Researcher: The target is the protein with UniProt accession P40099: MATKQLLRRQIKRVINALDYDIIAAESHTISQAVRSLIASANSRRVACYMSMDKGEVTTGEIIKNLFQDGQEVFLPRCTHTSESKHFKLREDHHPHLIFHRMSSLKMVRDLKPQGPYQLKEPEPHIEESDILDVVLVPGVAFDIKTGARMGHGAGYYDDFFQRYKILHEGQKPLLVGLCLMEQVASPIPLEKHDYSMDCIVCGDGSIHWFQ

The starting antibody Fv is: VH: EVQLVESGGGLVKPGGSLRLSCAASGFTFSDAWMSWVRQAPGKGLEWVGRIKSNYDGGTTDYAAPVKGRFTISRDDSKNTLYLQMNSLKTEDTAVYYCTREGSTWFFMDSGYYYFDYWGQGTLVTVSS VL: DIVMTQSPDSLAVSLGERATINCKSSQSVLYSSNNKNYLAWYQQKPGQPPKLLMYWASTRESGVPDRFSGSGSGAEFTLTISSLQAEDVAIYYCQQYYSTPTFGGGTKVEIK

Co-folded model of the target and the binder:
Amino acid sequence: MATKQLLRRQIKRVINALDYDIIAAESHTISQAVRSLIASANSRRVACYMSMDKGEVTTGEIIKNLFQDGQEVFLPRCTHTSESKHFKLREDHHPHLIFHRMSSLKMVRDLKPQGPYQLKEPEPHIEESDILDVVLVPGVAFDIKTGARMGHGAGYYDDFFQRYKILHEGQKPLLVGLCLMEQVASPIPLEKHDYSMDCIVCGDGSIHWFQ
Amino acid sequence: EVQLVESGGGLVKPGGSLRLSCAASGFTFSDAWMSWVRQAPGKGLEWVGRIKSNYDGGTTDYAAPVKGRFTISRDDSKNTLYLQMNSLKTEDTAVYYCTREGSTWFFMDSGYYYFDYWGQGTLVTVSS
Amino acid sequence: DIVMTQSPDSLAVSLGERATINCKSSQSVLYSSNNKNYLAWYQQKPGQPPKLLMYWASTRESGVPDRFSGSGSGAEFTLTISSLQAEDVAIYYCQQYYSTPTFGGGTKVEIK
Repeated sequence: MATKQLLRRQIKRVINALDYDIIAAESHTISQAVRSLIASANSRRVACYMSMDKGEVTTGEIIKNLFQDGQEVFLPRCTHTSESKHFKLREDHHPHLIFHRMSSLKMVRDLKPQGPYQLKEPEPHIEESDILDVVLVPGVAFDIKTGARMGHGAGYYDDFFQRYKILHEGQKPLLVGLCLMEQVASPIPLEKHDYSMDCIVCGDGSIHWFQ
Repeated sequence: EVQLVESGGGLVKPGGSLRLSCAASGFTFSDAWMSWVRQAPGKGLEWVGRIKSNYDGGTTDYAAPVKGRFTISRDDSKNTLYLQMNSLKTEDTAVYYCTREGSTWFFMDSGYYYFDYWGQGTLVTVSS
Repeated sequence: DIVMTQSPDSLAVSLGERATINCKSSQSVLYSSNNKNYLAWYQQKPGQPPKLLMYWASTRESGVPDRFSGSGSGAEFTLTISSLQAEDVAIYYCQQYYSTPTFGGGTKVEIK
């Protein structure tokens, strides 16, 4: 839809103009809020993403805190349905997200940028996730009134959440969106396959819950 | 219809400077990633560098032989791509093509692509 | 940089016959995560700029005749012209975009 694409462009323009110090300060604030949220939820198995250098909440501090606090940490690998041993939800949807267990902070720090997009991803043979308590979810924009999330458009996270629900008898992990203040937007149009967040943690440290 | 029209080529002495322009039409220039590709007379194709859309950060990448000497910029209000060439060498003699990178499906604003539209080129000759 | 090697350097083919052009990369240009080969083919006719023929190794650009097909995976690729026409006289280039773009040296196709 042209409306989603226009909103993505608008938000990305704002984010790319931000001073690094602003992103770093908001990311630090978010990391503290996330740490408290995970502790209060007594969560053990946490999926997080590897942040890019620009354009999103940085996750380095979050990942470090997870290991320091004794959580099991899982990082994503973007893949294709032809390369996955997991079942395919739809014949025409090929993006496929798999989370892999990271045994240590050193293992995370040793990940090298690979492939045409220079992504730091786990090796395919590393143990895959099963049960997850919390998934920390990236996005281009978040609606703090509704819990809606706008991703980058490939559907990796939405596909994973649907597959997870099918595999785990309708259960899902807690979905926590990580949101710079500049990524707050309303309204965000939702499509048939889009998942909403259970809560959104914003750059000012606020946590917005949805029921 | 997509059109890319280069201008600004000519004869220049080694050590000199030259600025190329590329006028774009027929597409939303502000959304596009743009490249320069050159071809020395009777030789093959060589990528020179690219600039991303300002929407995707406006960053530039350069081939090693030109890094530090060439600068790519864009003016979205004029639908124009530029190549500033400084400290020119005889081996920079080539036809310079303005190109548009093909659309990406990947959600990240990184990576390299193929070139779906090409201008007619402008000749730069670096000779003493 | 990924080095692209084309063979042959030139090729003479009778009108209506098959032309086969090979391209080899110094490392794989297949990204297993999306199962795509980051390879394109271009046609450059005399006195003209290059024109995109193929991308993702085997996807034909809009307006390119069916007689052009691309195949191969990983590090070895082929452009095939199934029935050469007079207007197909050109130099053909492969290009990888797995990393910093590089081109093959070209294959000149002529009518025998």

Modeller: Every structure and binding outcome here is predicted by computation, not measured.

Researcher: Numbering sequentially along each chain, the first round changes light serine 33 to histidine. What happens?

Modeller: The serine hydrogen-bonds to the backbone of target Cys78 and pairs backbone to backbone with His80. The mutation is expected to hurt, though with some doubt. Histidine cannot be placed reliably; its ring may be too bulky so near the target's main chain.

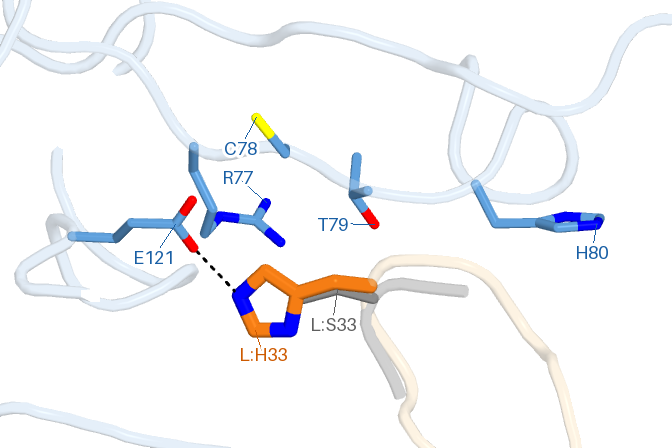
Light serine 33 to histidine near target Cys78, Thr79 and His80, with the old side chain gray, the new one orange and target residues blue. Each close-up shows one of several predicted models, with close polar atoms joined by dashes; the text counts only contacts that most of the models share.

Researcher: What about heavy phenylalanine 106 to methionine?

Modeller: This CDR-H3 phenylalanine has no stable contact with the target. Methionine is expected to hurt. Its placement is uncertain, and the contacts do not explain the loss.

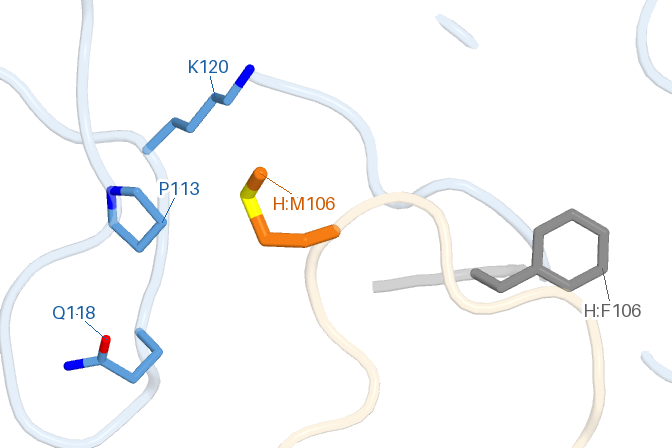
Heavy phenylalanine 106 to methionine, overlaid near target Pro113, Gln118 and Lys120.

Researcher: And heavy aspartate 31 to tyrosine with heavy phenylalanine 106 to isoleucine?

Modeller: Heavy Asp31, in CDR-H1, lies against target Arg9 and forms a salt bridge with it, while heavy Phe106 has no regular partner. Together the mutations are expected to hurt. No dependable pose emerges. Losing the charge pair could matter, but neither mutation can be blamed alone.

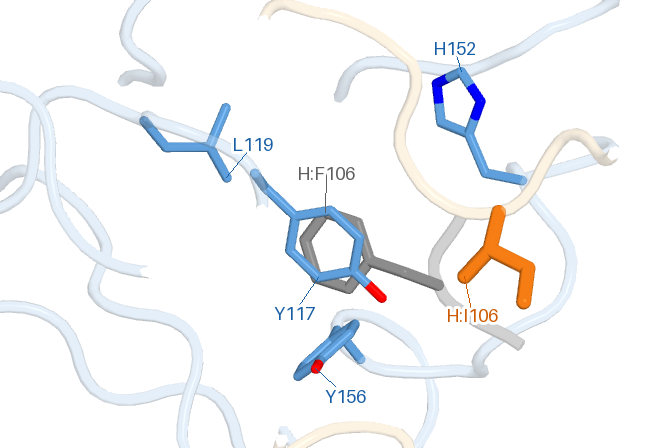
Heavy phenylalanine 106 to isoleucine, with target Tyr117, Leu119, His152 and Tyr156.

Researcher: Next come heavy asparagine 54 to aspartate and heavy methionine 108 to tryptophan.

Modeller: The asparagine, in CDR-H2, grazes target Asn16, and the methionine, in CDR-H3, rests on target Leu119. This pair is expected to help, and both enter the parent sequence.

Heavy Asp54 lightly touches target Arg13 and Asn16, while heavy Trp108 spreads across target Cys78, Tyr117 and Leu119. Hydrogen bonds also appear from heavy Tyr55 to target Arg9 and from heavy Ser110 to the backbone of target Tyr117. The larger ring plausibly fills more space and the acid complements Arg13, but their contributions cannot be separated.

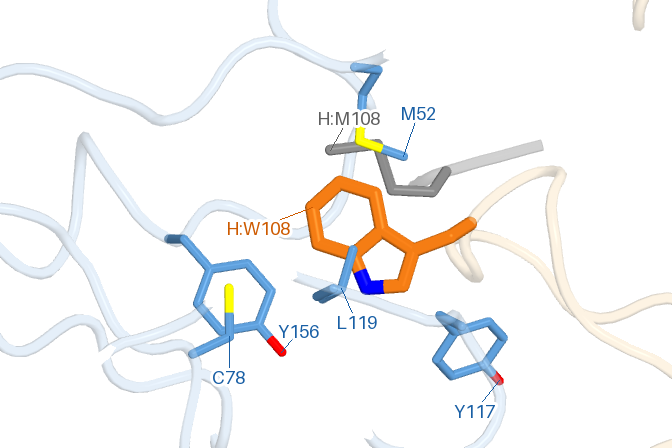
Heavy methionine 108 to tryptophan, with target Met52, Cys78, Tyr117 and Leu119.

Researcher: How does heavy phenylalanine 106 to tyrosine fare?

Modeller: The phenylalanine still has no lasting contact. Tyrosine is expected to make little difference, so the parent sequence stays. It makes a backbone hydrogen bond to target Lys12, heavy Trp108 reaches target Met52, and light Ser32 hydrogen-bonds to target Glu83. However, heavy Tyr55 loses its hydrogen bond to target Arg9, and heavy Asp56 loses a salt bridge to target Lys12. The gains and losses may cancel.

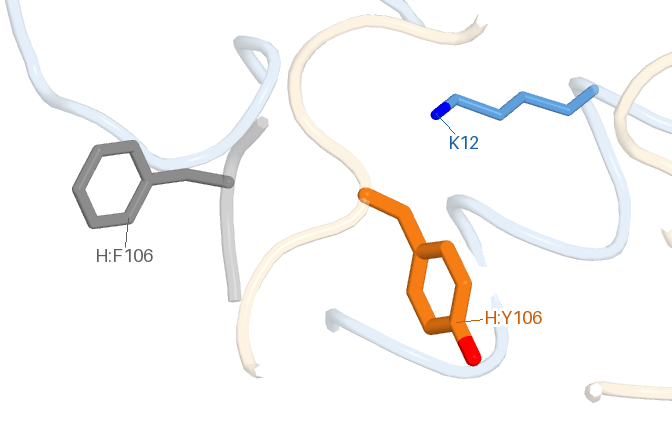
Heavy phenylalanine 106 to tyrosine, overlaid beside target Lys12.

Researcher: What does light tyrosine 31 to phenylalanine do?

Modeller: That CDR-L1 tyrosine sits against the target loop of Gly115, Pro116 and Tyr117. The mutation is expected to hurt badly, and it leaves the pose unresolved. Only the hydroxyl is removed, which suggests it matters, although no hydrogen bond is seen that would explain why.

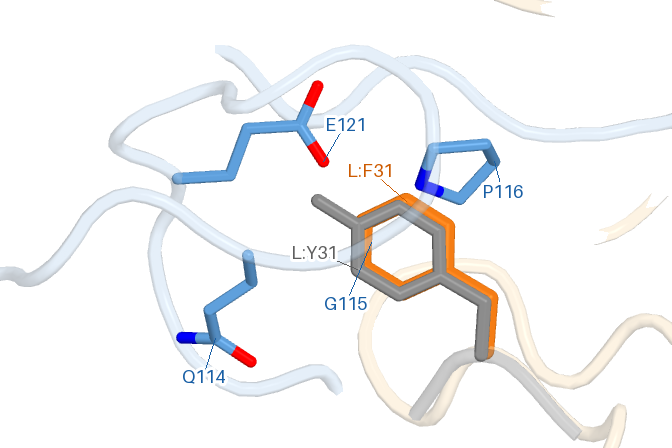
Light tyrosine 31 to phenylalanine, overlaid near target Gln114, Gly115 and Pro116.

Researcher: And light tyrosine 98 to serine?

Modeller: From CDR-L3, this ring covers target Gly115 and Pro116. Serine is expected to hurt greatly. Its contacts cannot be assigned, but it is probably too small to replace the ring's packing against proline.

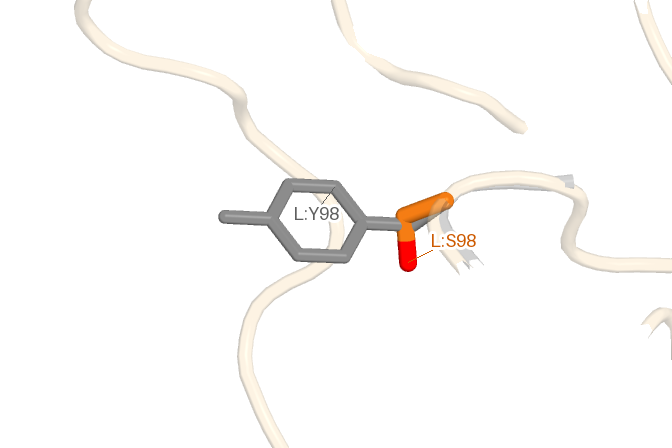
Light tyrosine 98 to serine, with the parent laid onto the new pose.

Researcher: Suppose the mutation is light serine 33 to glutamate.

Modeller: The serine holds the backbone of target Cys78 and His80 through hydrogen bonds. Expect this one to hurt severely. Glutamate, like histidine, has no trustworthy placement, and both results suggest a close fit that favors a small side chain.

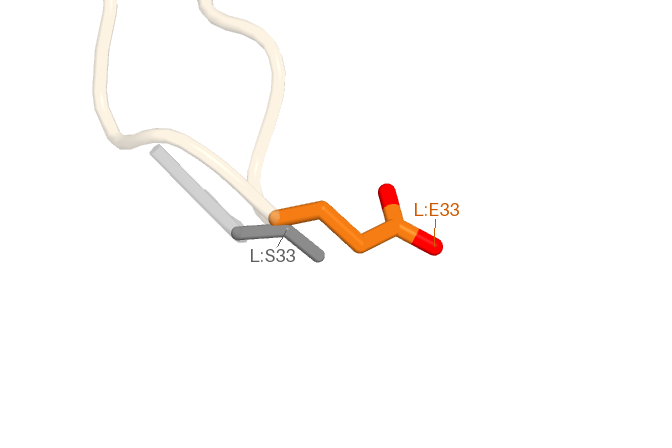
Light serine 33 to glutamate, with the parent superimposed.

Researcher: What about heavy phenylalanine 106 to glutamate?

Modeller: The ring it replaces has no consistent target partner. Glutamate is expected to help and joins the parent sequence. It forms no stable contact either, so any explanation is tentative. Target Arg8, Arg9 and Lys12 lie nearby and could attract a negative charge at a distance, something methionine, isoleucine and tyrosine cannot offer.

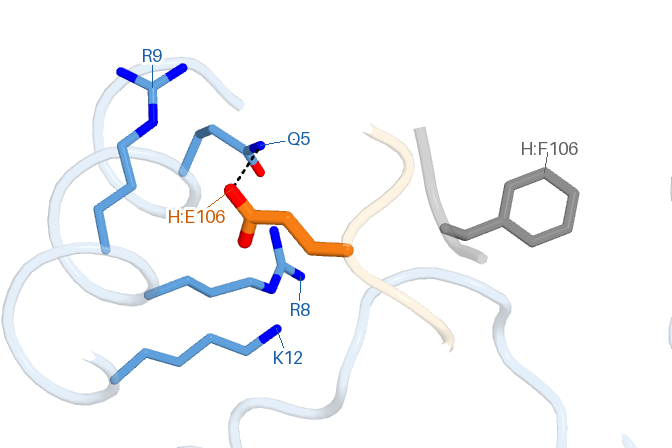
Heavy phenylalanine 106 to glutamate, overlaid near target Gln5, Arg8, Arg9 and Lys12.

Researcher: The next round changes heavy tryptophan 105 to phenylalanine.

Modeller: This CDR-H3 tryptophan makes no persistent contact. The swap is expected to be neutral and is not kept. Phenylalanine settles against target Gln5, Arg8 and His152, and light Ser33 meets target Thr79, but that extra packing apparently adds little.

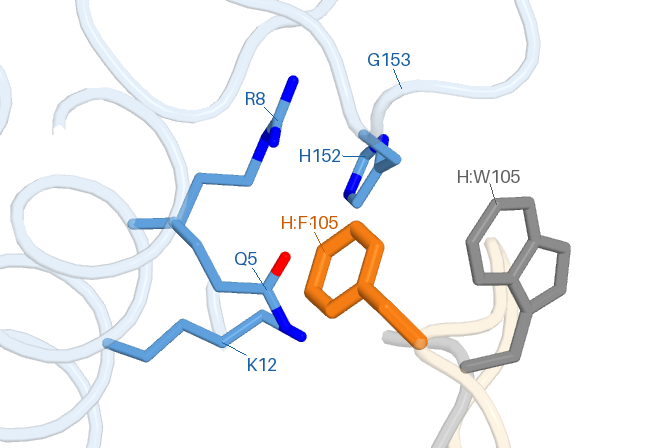
Heavy tryptophan 105 to phenylalanine, with target Gln5, Arg8 and His152.

Researcher: And heavy tryptophan 105 to glutamate?

Modeller: Again the tryptophan starts without a firm partner. This mutation is expected to help, and the parent sequence takes it up. Glutamate gains no lasting contact, so direct interactions do not account for the result. As at heavy position 106, attraction to the target's basic helix is a reasonable guess.

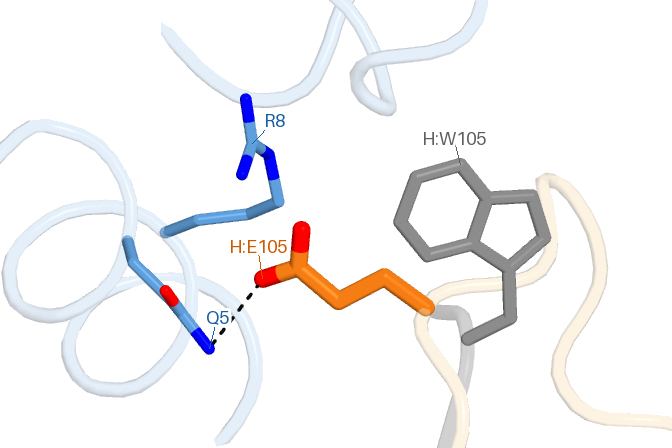
Heavy tryptophan 105 to glutamate, with target Gln5 and Arg8.

Researcher: What follows from light tyrosine 38 to arginine?

Modeller: This CDR-L1 tyrosine presses on target Pro116 and Tyr117 and hydrogen-bonds to the latter. Arginine is expected to hurt a great deal. No reliable arrangement is found; a flexible, charged chain probably cannot reproduce the fit of the ring and its hydroxyl.

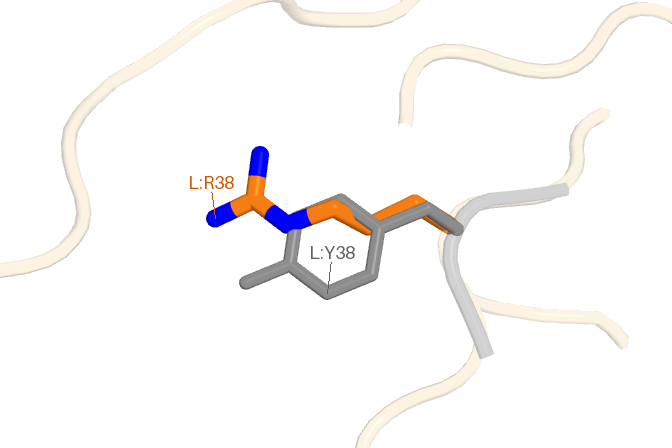
Light tyrosine 38 to arginine, with the parent superimposed.

Researcher: How about heavy aspartate 56 to histidine with heavy glycine 111 to isoleucine?

Modeller: The aspartate, in CDR-H2, brushes target Lys12 and Asn16, and the glycine, in CDR-H3, skims target Pro116 and Tyr117. The combination is expected to hurt.

Histidine just reaches target Lys54, while isoleucine makes a backbone-to-backbone hydrogen bond with target Pro116 and leans on Gln118. Heavy Tyr55 shifts its packing from target Arg9 to Lys12, and the salt bridge to Arg9 passes from heavy Asp31 to heavy Glu105. Heavy Ser110 loses its hydrogen bond to target Tyr117. This rearrangement may cost more than it gains, though neither mutation is tested alone.

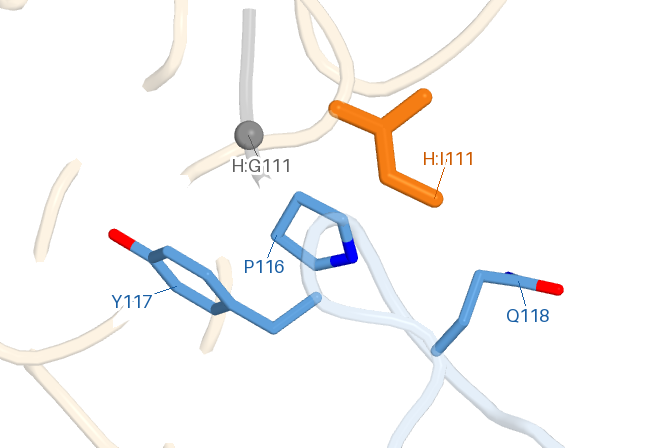
Heavy glycine 111 to isoleucine, with target Pro116, Tyr117 and Gln118.

Researcher: And light tyrosine 31 to valine?

Modeller: In the current parent sequence, the tyrosine lies against target Pro116 and Tyr117. Valine is expected to hurt sharply. Its position is uncertain, but since phenylalanine also fares poorly, hydrophobic character alone seems insufficient here.

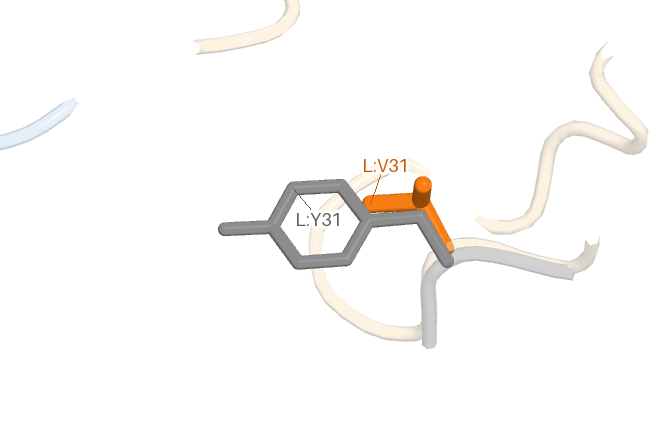
Light tyrosine 31 to valine, with the parent laid onto the new pose.

Researcher: Which design comes out best overall?

Modeller: It carries heavy asparagine 54 to aspartate, tryptophan 105 to glutamate, phenylalanine 106 to glutamate and methionine 108 to tryptophan, with the light chain unchanged. It is predicted to bind far better than the start, with moderate confidence in the modelled interface. Its sequence is: VH: EVQLVESGGGLVKPGGSLRLSCAASGFTFSDAWMSWVRQAPGKGLEWVGRIKSDYDGGTTDYAAPVKGRFTISRDDSKNTLYLQMNSLKTEDTAVYYCTREGSTEEFWDSGYYYFDYWGQGTLVTVSS VL: DIVMTQSPDSLAVSLGERATINCKSSQSVLYSSNNKNYLAWYQQKPGQPPKLLMYWASTRESGVPDRFSGSGSGAEFTLTISSLQAEDVAIYYCQQYYSTPTFGGGTKVEIK

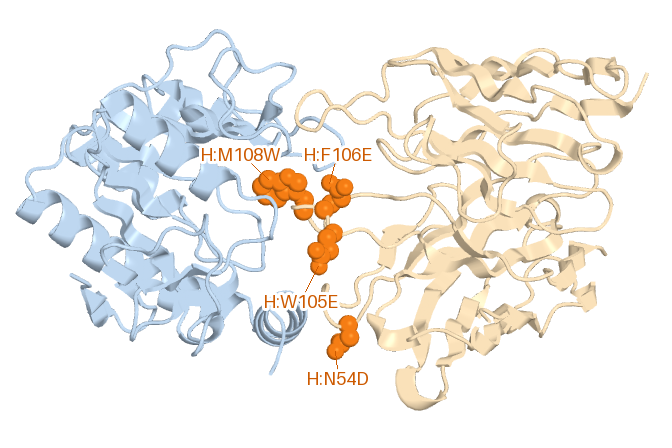
The whole final complex, with the target pale blue, the binder pale orange and the mutated side chains as orange spheres.

Researcher: So what does this target want from a binder?

Modeller: The predictions favor tyrosines at light 31, 38 and 98 around the target loop from Gly115 to Tyr117, and a small serine at light 33 against the backbone of target Cys78 and His80. They also favor aromatic packing from CDR-H3, with heavy Phe107 on target His152, Ala154 and Tyr156, and heavy Trp108 on target Tyr117 and Leu119.

Toward the target's basic helix, they favor acids. Heavy Asp31 pairs with target Arg9 and heavy Asp54 with target Arg13, while heavy Tyr55 lies against both arginines. Heavy Asp54 and Trp108 are supported only as a pair. Glutamates at heavy 105 and 106 are each expected to help even without fixed contacts.

The predictions argue against replacing those light tyrosines, enlarging light Ser33, or assuming that added contacts make a better design.